The surface this binder covered was a patch of helices and loops on the 50S ribosomal protein L3 N(5)-glutamine methyltransferase from Pseudomonadota. It mixed hydrophobic and charged side chains, and was bordered by a loop near the start of the chain and another near the end. Everything here, structures and binding effects alike, came from computation and is at best an informed guess, since nothing was measured.

The target's sequence: MELGGRRSMASGSGGERWRSRNTGVSDTVAGLIDSCARRLARSGAYFGHGTGNARDEAAALVFHVMGLDHADALRAYTREVPQAERAQIEAMLEARVSSRRPLPYLTGEAWFAGLPFYVDERVLIPRSPFAELIAHRFEPWLDPAGVRRILEIGTGSGCIAVALARAFPDSRVIATDISTDALAVAARNVERHGLRDRVELVQADLFAGLEGLFDLIVTNPPYVPEEDLRTFPPEYGHEPRLALVSGTDGMETPARILHHSARFLTPKGWLALEVGAGIGVLEARFPTVPFLWPDLLNGGEGIALVSAADLRASLPANEH

The 64-residue minibinder at the start: MSFFQLFAILKYLEENGIELTEKEIYEIYKKLEEEFGYNIDENDEELIKKLEEKIKEEVEKLQQ

Co-folded model of the target and the binder:
Amino acid sequence: MELGGRRSMASGSGGERWRSRNTGVSDTVAGLIDSCARRLARSGAYFGHGTGNARDEAAALVFHVMGLDHADALRAYTREVPQAERAQIEAMLEARVSSRRPLPYLTGEAWFAGLPFYVDERVLIPRSPFAELIAHRFEPWLDPAGVRRILEIGTGSGCIAVALARAFPDSRVIATDISTDALAVAARNVERHGLRDRVELVQADLFAGLEGLFDLIVTNPPYVPEEDLRTFPPEYGHEPRLALVSGTDGMETPARILHHSARFLTPKGWLALEVGAGIGVLEARFPTVPFLWPDLLNGGEGIALVSAADLRASLPANEH
Amino acid sequence: MSFFQLFAILKYLEENGIELTEKEIYEIYKKLEEEFGYNIDENDEELIKKLEEKIKEEVEKLQQ
Repeated sequence: MELGGRRSMASGSGGERWRSRNTGVSDTVAGLIDSCARRLARSGAYFGHGTGNARDEAAALVFHVMGLDHADALRAYTREVPQAERAQIEAMLEARVSSRRPLPYLTGEAWFAGLPFYVDERVLIPRSPFAELIAHRFEPWLDPAGVRRILEIGTGSGCIAVALARAFPDSRVIATDISTDALAVAARNVERHGLRDRVELVQADLFAGLEGLFDLIVTNPPYVPEEDLRTFPPEYGHEPRLALVSGTDGMETPARILHHSARFLTPKGWLALEVGAGIGVLEARFPTVPFLWPDLLNGGEGIALVSAADLRASLPANEH
Repeated sequence: MSFFQLFAILKYLEENGIELTEKEIYEIYKKLEEEFGYNIDENDEELIKKLEEKIKEEVEKLQQ
């Protein structure tokens, strides 16, 4: 995994060995991670916004306060944490537990596809399984050499757009969102990653006002049914409702995307659409569409792939 | 990175009094990440058992 920094990796060649004897001391990085993880676990906090468990979240919290990269983990693990940083760790942990705000909103940072992004409550926290597909450039379904124009619908923080631009260095990415607040966050992230020349941010309701054809359309739209949000852990209440909910069955926005995508795809183009747990609902609503559902190692589900040809054959235009 | 998996390696080393280099530890970590991904469900007992067995196997290879 790459952390986006230019730090040289420490190499333990020869006779030096990592010392393990200090891992239980409460004022070391390791000790604070352990105590923070226990408090997070006991608090009833939900882990689904960039970390999957209490220990990974505790590590993210401690490393953030200490200004440490993931590459520093072994060298930092046994280090004593200065009193000022211990106080900051305690304050952030208390804020996390008492407010149930997802940790990335407290740190202002989330990780996606091995890259850091600024986030706040204007955007959904990056966590899409698209990261794995992007890492492999959508092979074997897509020929990466043929991908020159990419559209992302509903870019939020811009994390998918940035990851796409990096995975397809000869491409241009158009990234849209209906929310200007979201696009302000995305602009910050596009600038952070040096991609202003290759990622264009556009305010749009889905495809409205867009022209031309794309080799790849990627979208993580809202797909949560309205009733289901009510049962979600408190952490979800801090994310923008517009980014989560799509009608009574969750498929209003996905359906609009499906019905309009073919006219924006090149003949060899592909649509990649995330619907999460909505696989069954999507298939029930579109039984003639031959969705492909990649299996993903790192968790997450519900990304449908459909070729332009299959979309046109199975959802002919109603323009008569 | 999965800190859960990295710390599981370190816990095993500490409990068994084993010292490895940073390079050796990261080599084990990469093998865990390749086999298990980085989103570890800490409540999946079968997964955790497989993870622990894999750590033991890889450490023992390096002790040869």

The binder met this surface with its first two helices and adjoining loops. Each trial edited the best design so far, the incumbent, and was compared with it.

Trial 1 was G37Q, at a binder loop glycine that only grazed the target's L297 and N298. Here's what the edit did in the prediction: it lowered affinity. The variant could not be placed with confidence, so there were no reliable contacts to read. Glycine allows backbone angles that other residues resist, and this loop may have needed that freedom. The starting design remained the incumbent.

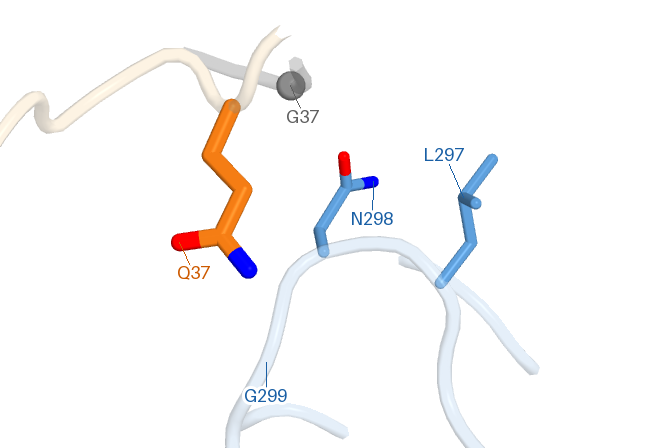
G37Q near the target's L297, N298 and G299, with the old side chain in gray, the new one in orange and target residues in blue. Each close-up shows one of several predicted models, with close polar atoms joined by dashes; some don't hold up in repeat predictions, and the text doesn't count them.

Trial 2 paired Y29L with K30D in the binder's second helix, where neither old residue made lasting contact with the target. With these edits, the binder was predicted to hold the target more firmly. The new residues made no lasting contact either, although the binder's E19 gained a salt bridge to the target's R19. Trading a positive charge for a negative one may have suited the target's many arginines, but the contacts did not really explain the gain, and neither edit could be credited alone. Both were carried forward.

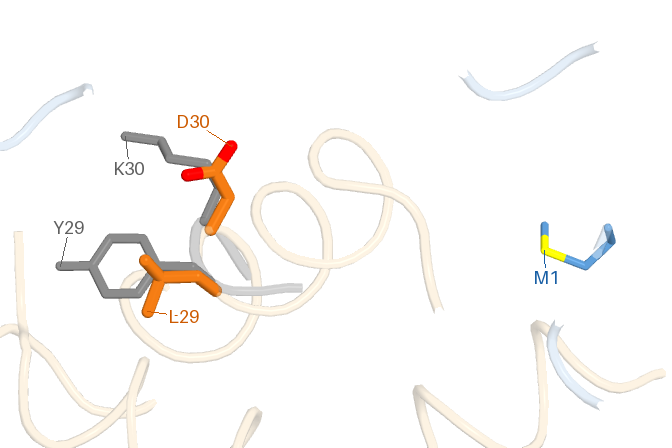
Y29L and K30D, shown with the target's M1.

Trial 3 was L20Y, in the loop between the binder's first two helices, where the leucine's backbone was hydrogen-bonded to that of the target's W18. The predicted effect on affinity was detrimental. The tyrosine merely brushed W18, and the backbone pairing was gone. A bulkier side chain had probably nudged the loop out of position. The leucine stayed.

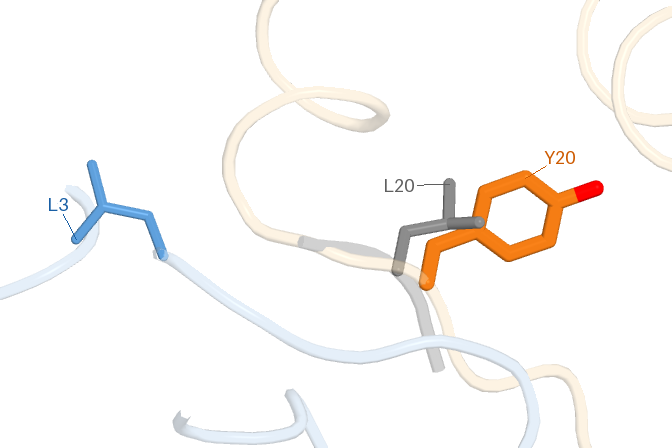
L20Y, shown with the target's L3.

Trial 4 was F4Y, in the binder's first helix. The phenylalanine lay against the target's N53 and R55 and hydrogen-bonded through its backbone to D56. Against the incumbent, F4Y likely tied on binding. The tyrosine kept the backbone bond but lost the packing, while the binder's M1 and F3 picked up contact with the target's A73. Those changes may have roughly cancelled, and the incumbent stood.

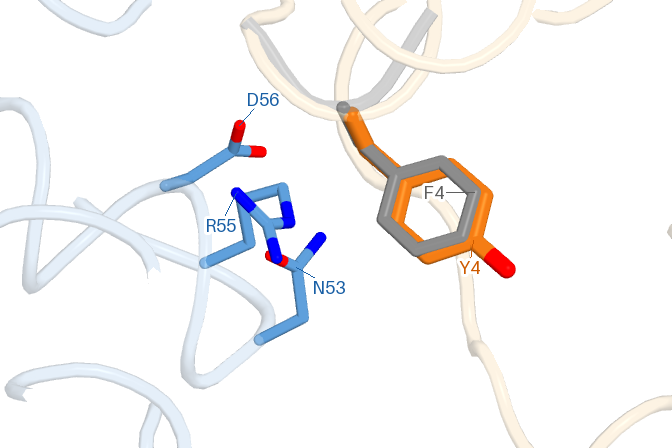
F4Y beside the target's N53, R55 and D56.

Trial 5 combined F3P and E42R. In the first helix, the binder's F3 nestled against the target's D56, A59, F63 and H70, with a backbone hydrogen bond to D56, while E42, in a loop, rested on the target's N53. Here's what the pair did to the modelled affinity: it lowered it sharply. No trustworthy pose emerged. Proline has neither an aromatic ring nor a backbone NH to donate, which made it the natural suspect, though the charge reversal could also have contributed. Both edits were dropped.

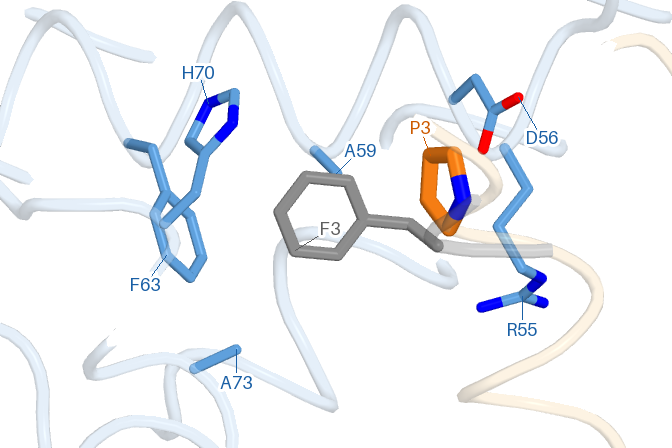
F3P, with the variant laid onto the incumbent's pose, among the target's R55, D56, A59, F63, H70 and A73.

Trial 6 made two edits in binder loops, G17Q and I40S. The glycine skimmed the target's R6, and the isoleucine's backbone was hydrogen-bonded to the target's N53. With this pair, the binder was expected to hold the target far less firmly. The glutamine found no stable partner and the serine hardly reached N53, although the binder's Y26 newly touched the target's A10. Perhaps the isoleucine had held its loop in place, or the glycine had allowed a necessary turn. Neither edit was kept.

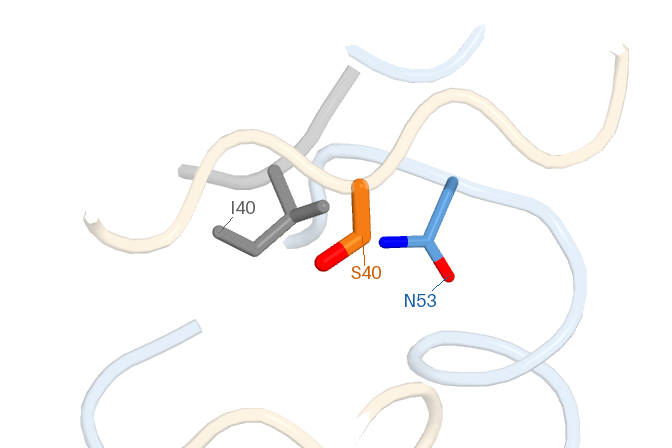
I40S beside the target's N53.

Trial 7 was F7D, in the first helix, where the phenylalanine packed against the target's I33, R55 and Y77. The computed effect on affinity was beneficial. The aspartate gave up I33, but formed a salt bridge with R55 and a hydrogen bond with Y77, against which it still packed. The binder's F3 also gained contact with the target's A73, and its Y26 bonded to the backbone of the target's A71. Arginine and tyrosine can both stack against a ring, but both also donate hydrogen bonds, and here a carboxylate apparently served them better. This design became the incumbent.

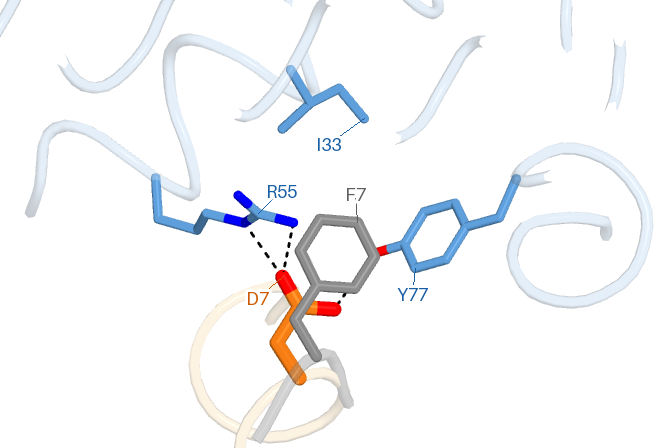
F7D with the target's I33, R55 and Y77.

Trial 8 was F3Y. By then the binder's F3 sat among the target's A59, F63, H70, A73 and Y77, its backbone still bonded to D56. Against the incumbent, F3Y likely won on binding. The tyrosine kept all of this, reached the target's L3 and added a hydrogen bond to H70. The binder's M1 paired backbones with the target's L3 and settled against R7 and A73, while the binder's Y26 lost its bond to A71. The pocket seemed to suit a ring with a polar tip, which could fill it and also engage the histidine. The edit was carried forward.

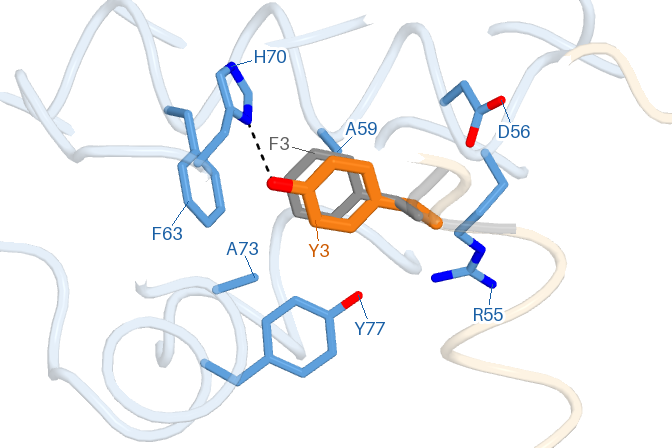
F3Y among the target's R55, D56, A59, F63, H70, A73 and Y77.

Trial 9 joined I25L and Y38F. In the second helix, the binder's I25 leaned on the target's W18 and L74. Its loop residue Y38 touched the target's E2 and N298, bonding to the latter through its own backbone. Here's what these edits did to predicted affinity: they lowered it. The leucine kept the isoleucine's partners, but the phenylalanine left N298 and lay against the target's M1 and E2. A new salt bridge from the binder's E24 to the target's R17 evidently did not compensate. Losing N298 was a plausible cause, though the edits were not tested separately. The incumbent stood.

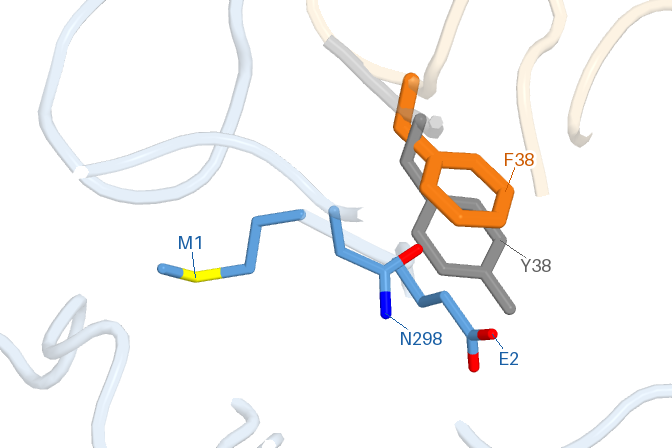
Y38F with the target's M1, E2 and N298.

Trial 10 was E14D, shortening a glutamate in the first helix that hydrogen-bonded to the target's S20. With E14D, the binder was predicted to hold the target about as firmly. The aspartate scarcely reached S20, which suggested that this bond was worth little. The incumbent kept its glutamate.

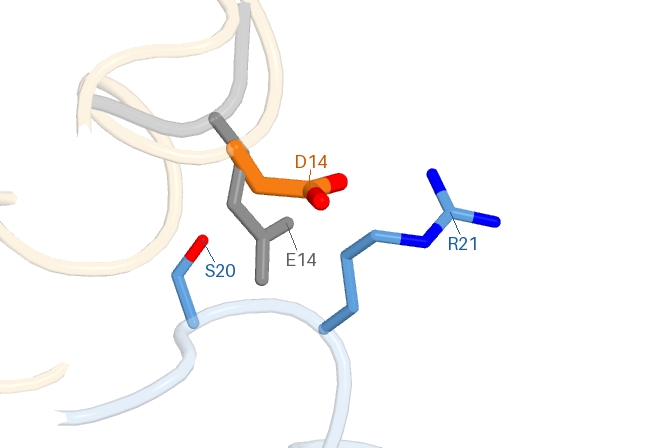
E14D near the target's S20 and R21.

Trial 11 combined K23L and I25K in the second helix. The binder's K23 had no regular partner on the target, while I25 rested on the target's W18 and L74. The expected effect on affinity was severely detrimental. The binder took up a different pose, with the new leucine against the target's A41 and R42 and the new lysine making no consistent contact. Putting charge on the hydrophobic binding face while offering a greasy residue elsewhere may have encouraged the move. The pair was discarded.

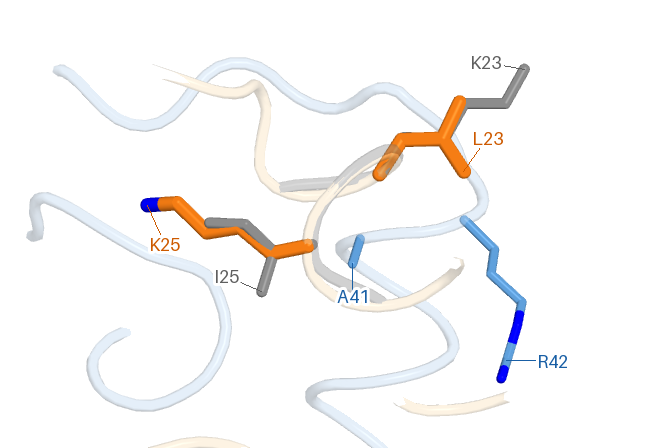
K23L and I25K, with the incumbent laid onto the variant's pose, near the target's A41 and R42.

Trial 12 paired E14Y with G37S, replacing the glutamate bonded to the target's S20 and the glycine beside the target's L297 and N298. Against the incumbent, the pair likely lost on binding. The tyrosine packed against S20, and the serine bonded to the backbone of L297. The binder's E19 swapped its backbone bond to the target's R17 for a salt bridge, and its T21 left the target's G14. Since G37Q had also fared worse, the lost glycine may have mattered more than the new bond, but the tyrosine could not be ruled out. Neither edit stayed.

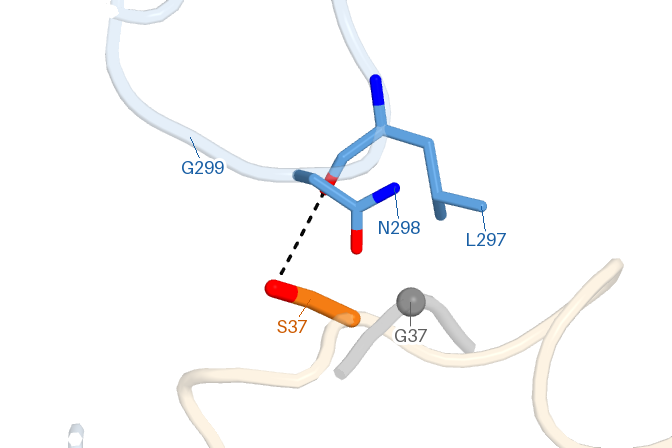
G37S beside the target's L297, N298 and G299.

Trial 13 was E19A. This binder loop glutamate packed against the target's R17, bonded to it through its own backbone and formed a salt bridge with the target's R19. Here's what the edit did in the model: it left affinity about unchanged. The alanine kept the R17 contacts and lost the salt bridge, which therefore seemed dispensable and an unlikely explanation for trial 2. The incumbent remained.

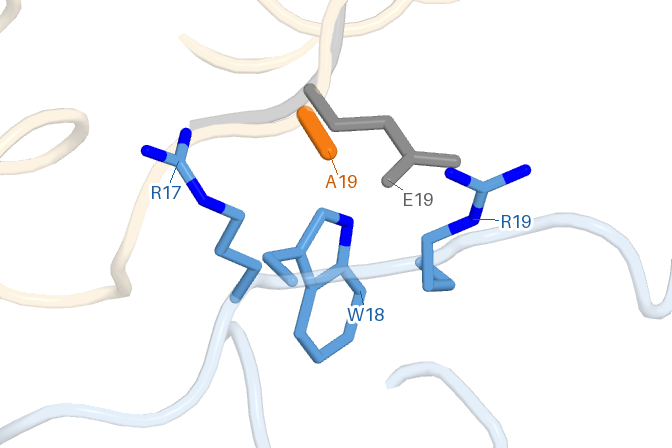
E19A with the target's R17, W18 and R19.

Trial 14 was Y26M, in the second helix. The tyrosine lay against the target's R7 and L74 and hydrogen-bonded to the backbone of A73 and L74. With Y26M, the binder was predicted to hold the target less firmly. The methionine kept only L74, and the binder's M1, L29 and E33 all lost their contacts with the target's R7. Methionine has no hydroxyl for those bonds, and the ring may also have held R7 where its other partners could reach it. The tyrosine stayed.

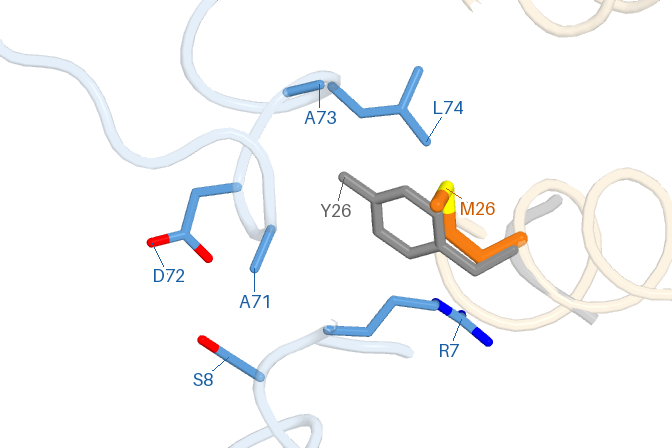
Y26M among the target's R7, S8, A71, D72, A73 and L74.

The best design overall was therefore the one from trial 8, carrying F3Y, F7D, Y29L and K30D. It was predicted to bind far better than the start, with a confidently modelled interface in which the binder's L29 packed against the target's R7 and D30 formed a salt bridge with it.

Its sequence: MSYFQLDAILKYLEENGIELTEKEIYEILDKLEEEFGYNIDENDEELIKKLEEKIKEEVEKLQQ

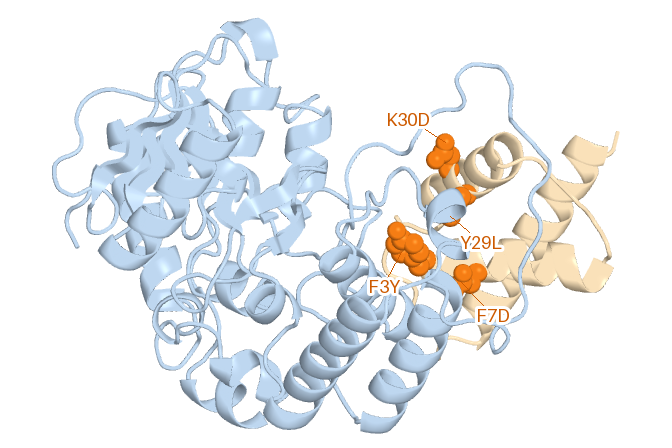
The whole final complex, with the target in pale blue, the binder in pale orange and side chains that differ from the start as orange spheres.

So what did this target want? The predictions favored a tyrosine at binder position 3, filling the pocket around the target's F63 and H70, and an aspartate at 7, facing R55 and Y77. They favored a tyrosine at 26, bridging the target's R7 and the backbone around L74. In the best model, the binder's hydrophobic L6, L10 and I25 covered the target's surface around W18, L74 and Y77, while the backbones of the binder's F4, L20, Y38 and I40 anchored it to D56, W18, N298 and N53 respectively.

Binder position 4 tolerated tyrosine, 14 aspartate and 19 alanine. The predictions argued against replacing the binder's G37 or putting tyrosine at 20. On evidence from paired edits only, they also discouraged proline at 3, lysine at 25, phenylalanine at 38 and serine at 40.